# Minibinder variants against an SMI1/KNR4 family protein

Target, an SMI1/KNR4 family protein from Pseudomonadota (possibly a single domain of it): MTCYLFDQKSLPEGFQFPQSFLDVVGRDVLPDLQPWRFLCQSPKDADGWMLAVQRLYPTRKLVPFALWVGSDDVACFDGGGASDDPVVHYVHAYASAGWEDRGNVPNFGEWLKAATEQSASFKAQVDDQ

Starting minibinder, 74 residues: GFAIIILDPNGIPIGRKDSIEDVEDLLDENDIDYAEIKEKLEAAQEADETVYVRLNINGKIHRAYTPEQYELKQ

A model of the two together, with the target as the first chain:
Amino acid sequence: MTCYLFDQKSLPEGFQFPQSFLDVVGRDVLPDLQPWRFLCQSPKDADGWMLAVQRLYPTRKLVPFALWVGSDDVACFDGGGASDDPVVHYVHAYASAGWEDRGNVPNFGEWLKAATEQSASFKAQVDDQ
Amino acid sequence: GFAIIILDPNGIPIGRKDSIEDVEDLLDENDIDYAEIKEKLEAAQEADETVYVRLNINGKIHRAYTPEQYELKQ
């Protein structure tokens, strides 16, 4: 396994990573989604962000999985449902509780599609600098 | 005591202000986060606590941290 996934004890009760996510992060080579970075590449970053979202938003069951590098914006699975393909929330971390939500997409597949488009746009802007 | 610590876009402290009036020109009224940032500044003042504000590349405040949040981020 090339990526660190959280212990079951750290995850919300009943939460399972969607298969679409596992298929992507289980690859030998992860997609280049700059500036998005999968947290599972660093156990320290993954554990640090899990602690942060648990402290900041304790009434939610967020499972962070990607960071927009250079920011406090994280993508999180909704860990509060019994879905095997949970909603993904865009979380503006360190905002006061109730102010952090920056939208959502229906599942990881839709997040990946959006992240790919965002990455292409980001790379085009960097090249124009 | 109440103070506003100014952080650059990378989170590095670059200044200090002692009143909300002194940072009003750094607030972006069009920012989606404006109301939340103002509330944090006001809450910090009422609690006589330091608050940390991070500037974006344009020199405007786009994030505010309580002392607990700042420590957690470190």
């Amino acid at each position: 396994m090339t990526c660190y996934l959280f212990d079951q004890k750290s995850l919300p009760e009943g939460f399972q990573f969607p298969q679409s996510f596992l298929d992507v992060v289980g690859r030998d080579v992860l997609p280049d989604l700059q500036p998005w970075r999968f947290l599972c590449q660093s156990p320290k970053d993954a554990d640090g962000w899990m602690l942060a979202v648990q402290r900041l938003y304790p009434t939610r069951k967020l499972v962070p999985f990607a960071l927009w590098v250079g920011s406090d914006d994280v993508a999180c699975f909704d860990g509060g449902g019994a879905s095997d393909d949970p909603v993904v929330h865009y979380v503006h971390a360190y905002a006061s509780a109730g102010w952090e939500d920056r939208g959502n997409v229906p599942n990881f597949g839709e997040w990946l599609k959006a992240a790919t488009e965002q990455s292409a746009s980001f790379k085009a802007q960097v090249d124009d600098q | 005591g109440f103070a506003i610590i100014i952080l650059d876009p990378n989170g590095i402290p670059i200044g200090r202000k002692d009143s909300i009036e002194d940072v009003e020109d750094l607030l972006d009224e069009n920012d989606i986060d404006y109301a939340e940032i103002k509330e944090k500044l006001e809450a910090a003042q009422e609690a006589d606590e330091t608050v940390y504000v991070r500037l974006n590349i344009n020199g405007k405040i786009h994030r505010a941290y309580t002392p607990e949040q700042y420590e957690l981020k470190q």

The site on the target combined a helical patch (Leu51, Ala52, Arg55 and Leu56), the strand residues His92 and Arg102, and the loop residues Asp72, Ala93, Tyr94, Ala95, Ser96 and Trp99. In the starting design, the binder's second helix lay along the target's stretch from His92 to Arg102. Its third and fourth strands presented side chains to the target's Asp72, while its third helix covered the target's Tyr94 and the helical patch.

All structures and outcomes described here were computed, and none was measured. Each variant was made from the running best and compared with it.

## Lysines flanking the target's Tyr94

The first edit was K40Y, in the binder's second helix, where Lys40 donated a hydrogen bond to the backbone of the target's Tyr94. The variant ranked far worse, and the edit was dropped. The binder could no longer be placed on the target with confidence. A rigid, bulky ring probably could not reproduce the way a flexible lysine reached that backbone.

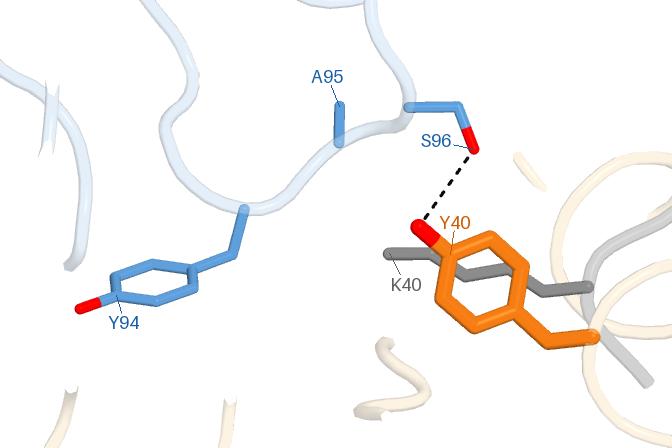
K40Y is shown near the target's Tyr94, Ala95 and Ser96, with the old side chain in gray, the new one in orange and the target's residues in blue. Only one of the repeated predictions is pictured each time, with dashes for its possible hydrogen bonds; only those that persist from model to model count as bonds in the text.

K40R put arginine in place of the same lysine and its backbone hydrogen bond. The predicted effect was neutral, so Lys40 stayed. Arginine kept the bond to the target's Tyr94. Elsewhere, the binder's Tyr65 gained packing against the target's Asp72, while the binder's Ala35 and Glu36 lost theirs against the target's Trp99. Together, the two variants suggested that position 40 suited a long, flexible, positively charged donor.

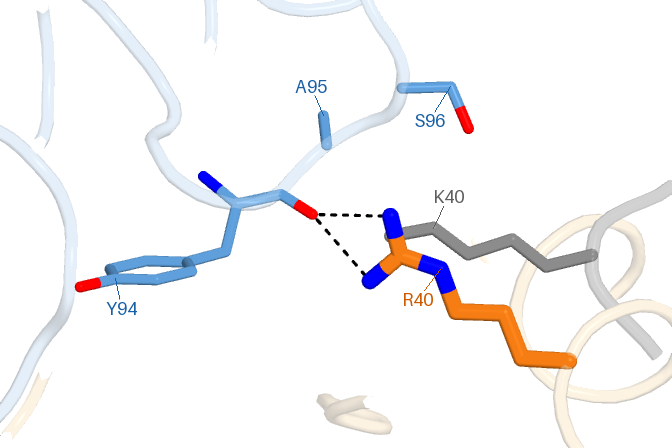
K40R is shown with the target's Tyr94, Ala95 and Ser96.

In the binder's third helix, K73W replaced a lysine that formed a salt bridge with the target's Asp72 and rested against its Tyr94. This variant underperformed in silico and was set aside. No reliable binding arrangement emerged. Tryptophan had no charge to offer the aspartate, and its large ring may have fitted poorly beside the tyrosine.

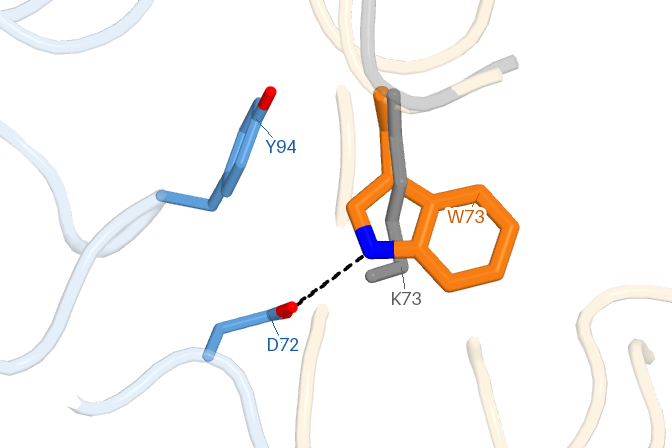
K73W is shown with the target's Asp72 and Tyr94.

## Around the target's Arg102 and Asp72

I32E changed a binder loop residue just ahead of the second helix, where Ile32 only grazed the target's Arg102. The edit was computed to be favorable, and this variant became the running best. Glu32 also did no more than brush the arginine, and the binder's Arg63 lost a salt bridge to the target's Asp73, so the direct contacts did not explain the gain. A negative charge near Arg102 may have helped through longer-range attraction, or glutamate may simply have suited the loop better than a hydrophobic residue.

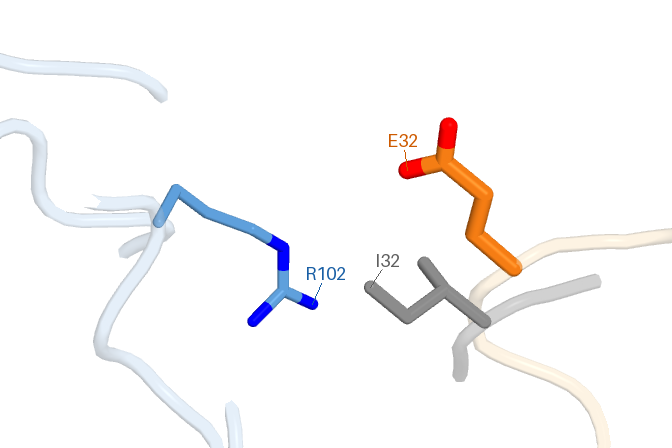
I32E is shown with the target's Arg102.

K73R returned to the binder lysine that paired with the target's Asp72 and leaned on its Tyr94. The modelled interface deteriorated, and Lys73 was retained. Arginine preserved both interactions and even added a backbone hydrogen bond to Tyr94, leaving no obvious cause among the contacts. Since tryptophan had also fared worse, the position may have had little room for a side chain with a broader end than lysine's.

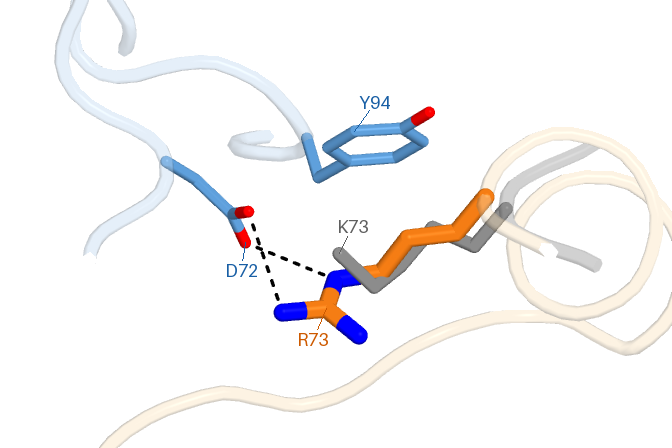
K73R is shown with the target's Asp72 and Tyr94.

D33I removed a carboxylate from the binder's second helix. Asp33 had hydrogen-bonded to the target's His92, nestled against it and formed a salt bridge with the target's Arg102. The variant ranked about level with the running best and was not adopted. Ile33 made only a glancing contact with the target's Ala95, and the binder's Arg63 switched its salt bridge from the target's Asp72 to Asp73. The contacts gave no clear reason why losing the aspartate's interactions cost so little here.

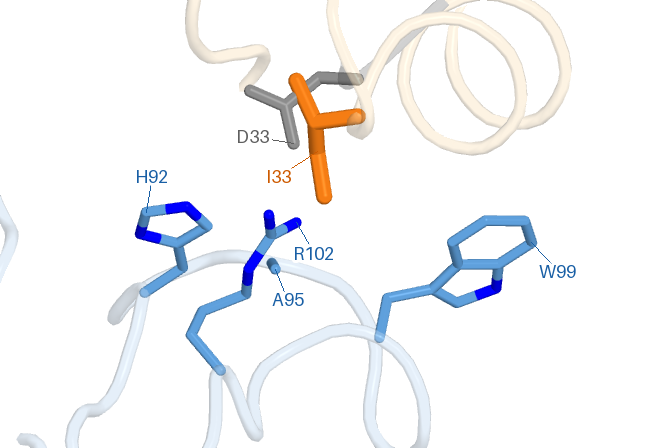
D33I is shown with the target's His92, Ala95, Trp99 and Arg102.

On the binder's fourth strand, Y65F took the hydroxyl off a tyrosine that hydrogen-bonded to the target's Asp72 and lay against its Tyr94. The variant outperformed the running best in silico and replaced it, now carrying I32E/Y65F. Phe65 kept the contact with Tyr94 and gave up the hydrogen bond. A hydroxyl at an interface must shed water to bond with a partner, and this one may not have repaid that cost, especially as the binder's Arg54, Arg63 and Lys73 already served the same aspartate.

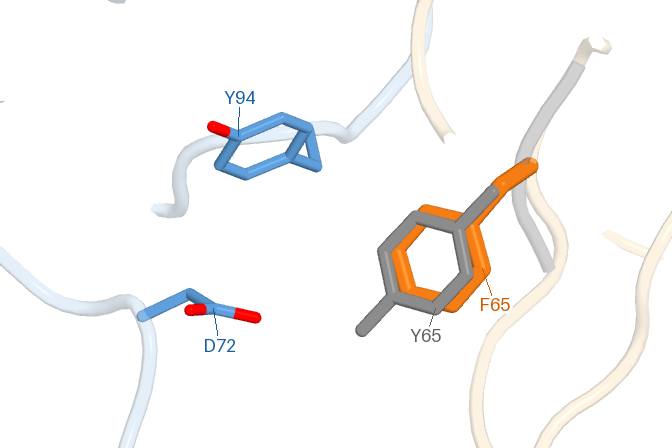
Y65F is shown with the target's Asp72 and Tyr94.

D33I was then applied to the design containing Phe65, again removing the binder aspartate that engaged the target's His92 and Arg102. This time the predicted effect was strongly negative, and Asp33 stayed. Ile33 sat against His92 but made neither the hydrogen bond nor the salt bridge, while the binder's Arg63 gained a salt bridge to the target's Asp73. With the Tyr65 hydrogen bond gone, the design may have depended more on its remaining polar anchors. That explanation was tentative, but the pair of results warned against assuming that an edit tolerated in one design would be tolerated in the next.

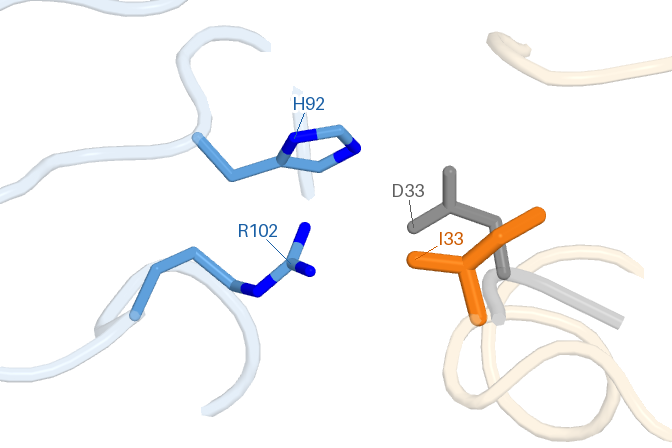
D33I in the Phe65 design is shown with the target's His92 and Arg102.

## The helical patch and the polar contacts

L72E introduced a charge into the binder's third helix, where Leu72 was tucked among the target's Leu51, Ala52, Arg55, Leu56 and Tyr94. It was computed to be highly unfavorable and was discarded. The prediction no longer settled on a trustworthy complex. Although the target's Arg55 could in principle pair with a glutamate, the patch was mostly nonpolar, and burying a carboxylate there was probably too costly.

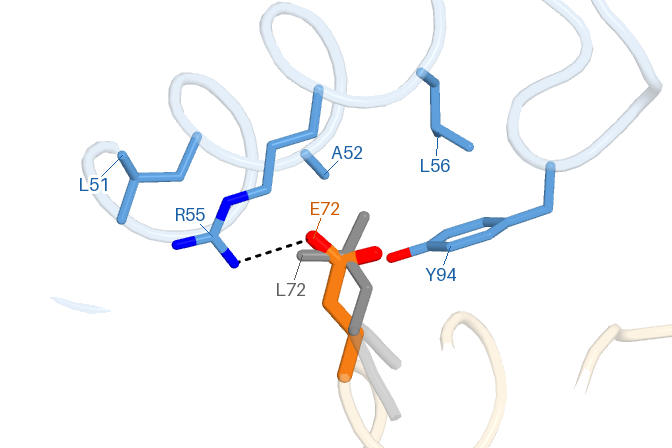
L72E is shown with the target's Leu51, Ala52, Arg55, Leu56 and Tyr94.

D33H offered a polar ring in place of the binder aspartate that bonded to the target's His92 and Arg102. The variant ranked much worse and went no further. Its position on the target was uncertain. Histidine can form hydrogen bonds, but it is larger than aspartate and lacks the negative charge to pair with arginine. Along with the second D33I result, this suggested that the carboxylate mattered, at least once Phe65 was present.

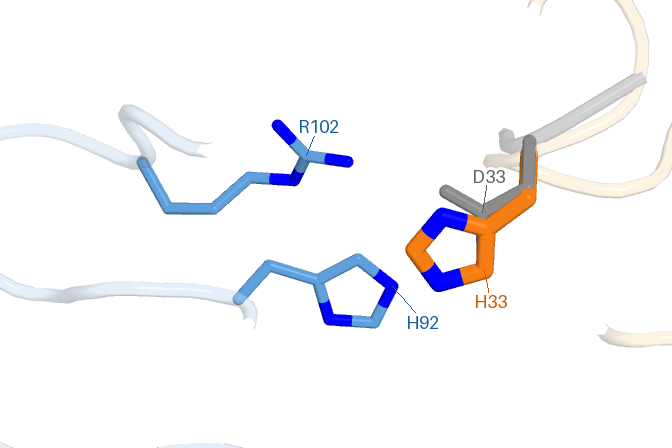
D33H, laid onto the earlier design's pose, is shown with the target's His92 and Arg102.

R54E reversed a charge on the binder's third strand, where Arg54 formed a salt bridge with the target's Asp72. The ranking was essentially unchanged, and the running best kept its arginine. Glu54 had no persistent contact with the target. This salt bridge appeared dispensable, perhaps because the binder's Arg63 and Lys73 could still pair with Asp72 and the glutamate could turn toward solvent.

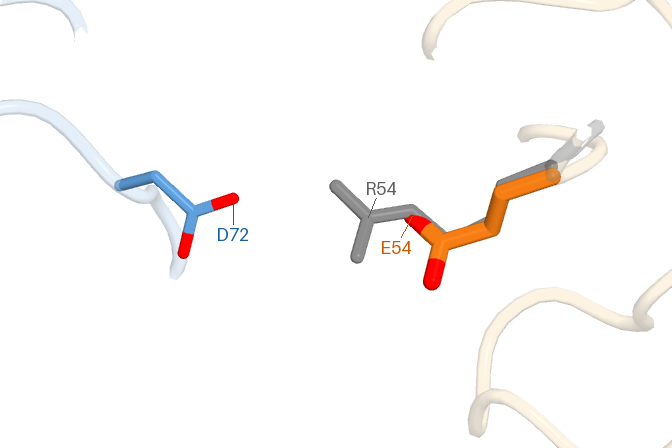
R54E is shown with the target's Asp72.

## Side chains along the target's Tyr94 loop

F65A cut the binder's fourth-strand phenylalanine, which lay against the target's Tyr94, down to a methyl group. The variant underperformed badly in silico, so Phe65 remained. No dependable docking was found. Alanine probably left a gap beside Tyr94 and may also have deprived neighboring binder side chains of support. Read with Y65F, this pointed to the ring as the useful part of the original tyrosine.

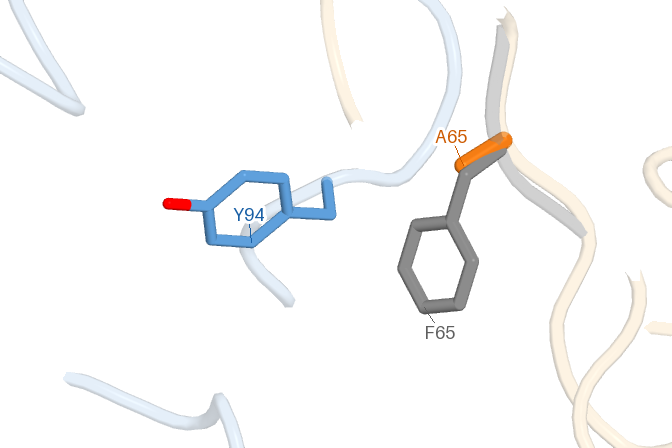
F65A, laid onto the earlier design's pose, is shown with the target's Tyr94.

E36W placed a large aromatic residue in the binder's second helix. Glu36 had hydrogen-bonded to both the side chain and the backbone of the target's Ser96, while fitting against Ser96 and Trp99. The modelled interface deteriorated sharply, and the edit was rejected. The prediction yielded no convincing bound arrangement. Tryptophan could not accept hydrogen bonds as the carboxylate had, and its bulk likely crowded the loop, outweighing any chance of stacking with the target's Trp99.

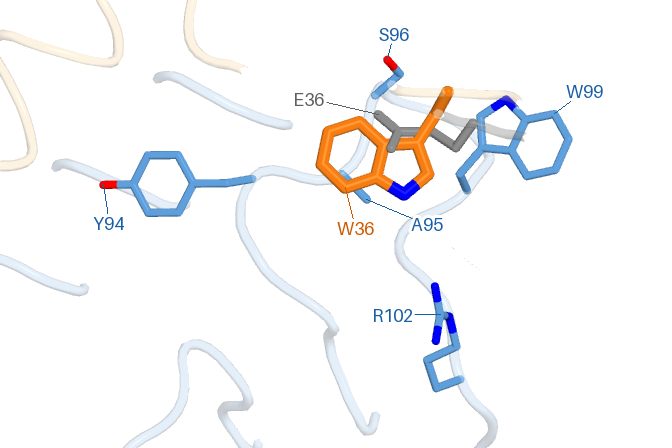
E36W is shown with the target's Tyr94, Ala95, Ser96, Trp99 and Arg102.

Q69H altered the binder's third helix at a glutamine that lay against the target's Leu56 and Tyr94. The predicted effect was heavily negative, and Gln69 was kept. The binder's placement again became unreliable. Both residues are polar, so shape was the likelier problem: a shorter side chain ending in a stiff ring may not have followed the surface as glutamine did.

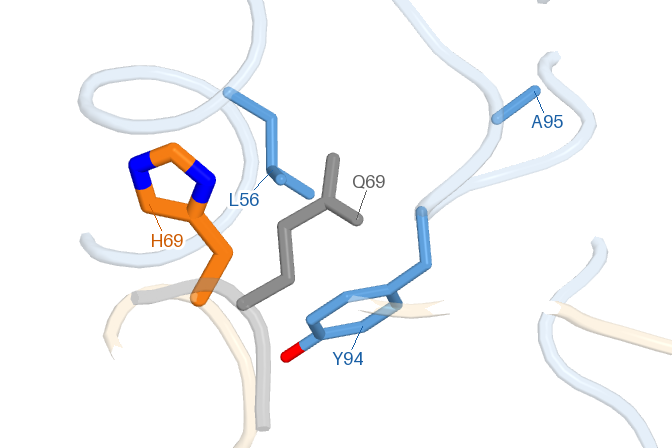
Q69H, laid onto the earlier design's pose, is shown with the target's Leu56, Tyr94 and Ala95.

## The fourth strand, third helix and an outer loop

H62D changed a residue on the binder's fourth strand that had no lasting contact with the target. The variant ranked better and became the running best, with I32E/H62D/Y65F. Asp62 made no sustained contact either, so the interface offered no direct explanation. The edit may have acted through the binder's overall charge or through the strand that carried Arg63 and Phe65.

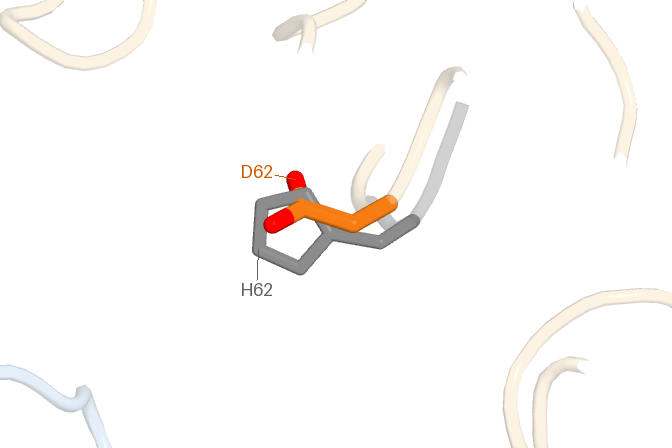
H62D is shown alone, with no target residue close enough to be drawn.

K73P put proline in the binder's third helix, replacing the lysine that reached the target's Asp72 and Tyr94. The edit was computed to be very unfavorable and was not carried forward. Pro73 touched the target's Gly48 and Leu51 instead. The binder's Arg63 gained a hydrogen bond to the target's His92, but the binder's Leu72 lost contact with the target's Leu51, as did the binder's Glu39 with the target's Trp99. Proline removed the salt bridge and, lacking a backbone NH, probably distorted the end of the helix. Across the replacements tried, lysine's combination of charge, slimness and helix compatibility seemed hard to match.

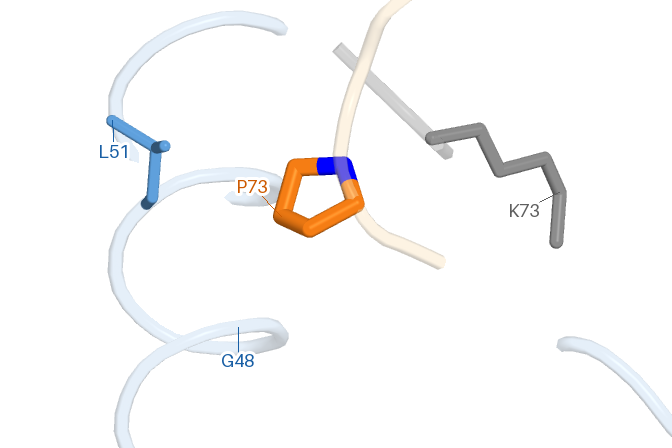
K73P is shown with the target's Gly48 and Leu51, with the old binder laid onto the new pose.

I57E added a charge to a binder loop, at an isoleucine with no consistent target contact. The predicted effect was negligible, and the running best stood. Glu57 likewise stayed clear of the target, which probably explained the tolerance. Adding an acidic residue away from the interface was therefore no general recipe for repeating the H62D gain.

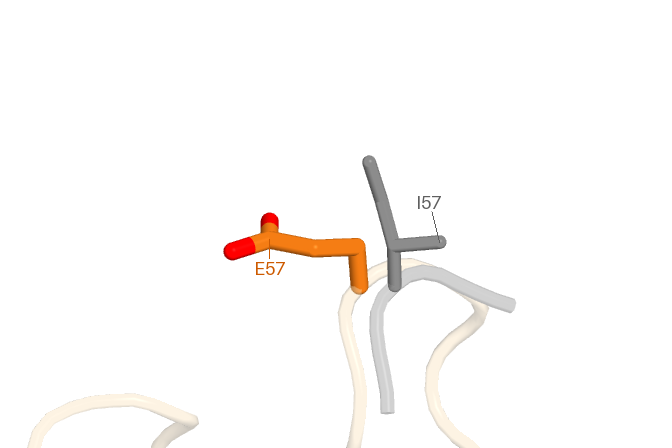
I57E is shown alone, as no target residue lay near enough to be drawn.

## The assembled interface

The best design overall carried I32E/H62D/Y65F: GFAIIILDPNGIPIGRKDSIEDVEDLLDENDEDYAEIKEKLEAAQEADETVYVRLNINGKIDRAFTPEQYELKQ

It ranked far better than the starting design, and its interface was predicted with confidence. None of the three edits added a direct bond from the changed side chain to the target.

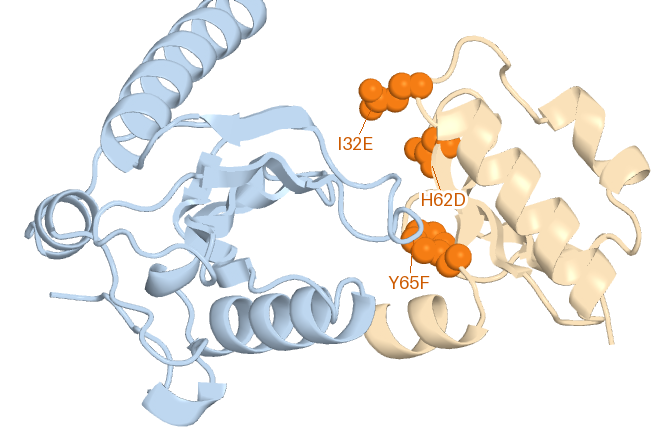
The whole final complex is shown with the target in pale blue, the binder in pale orange and the side chains that differ from the start as orange spheres.

## What the target wanted from a binder

The predictions favored a close fit around the target's Tyr94 and the neighboring helical patch. On the binder, that meant an aromatic ring at 65, preferably phenylalanine, a flexible glutamine at 69, a hydrophobic leucine at 72 and a lysine at 73 reaching the target's Asp72. The binder's Arg63 also lay against the target's Tyr94 and His92 and paired with its Asp72, although no variant tested it.

Along the binder's second helix, the predictions favored aspartate at 33 for the target's His92 and Arg102, glutamate at 36 for its Ser96, and lysine or arginine at 40 for its Tyr94 backbone. Acidic residues at binder positions 32 and 62 were favored for less certain reasons, while positions 54 and 57 accepted glutamate with little effect.

The changes to avoid, by these predictions, were bulky or rigid rings in place of the binder's polar contact residues, a carboxylate at 72, loss of the ring at 65, and arginine or proline at 73. Removing the carboxylate at 33 was also disfavored once Phe65 was in place.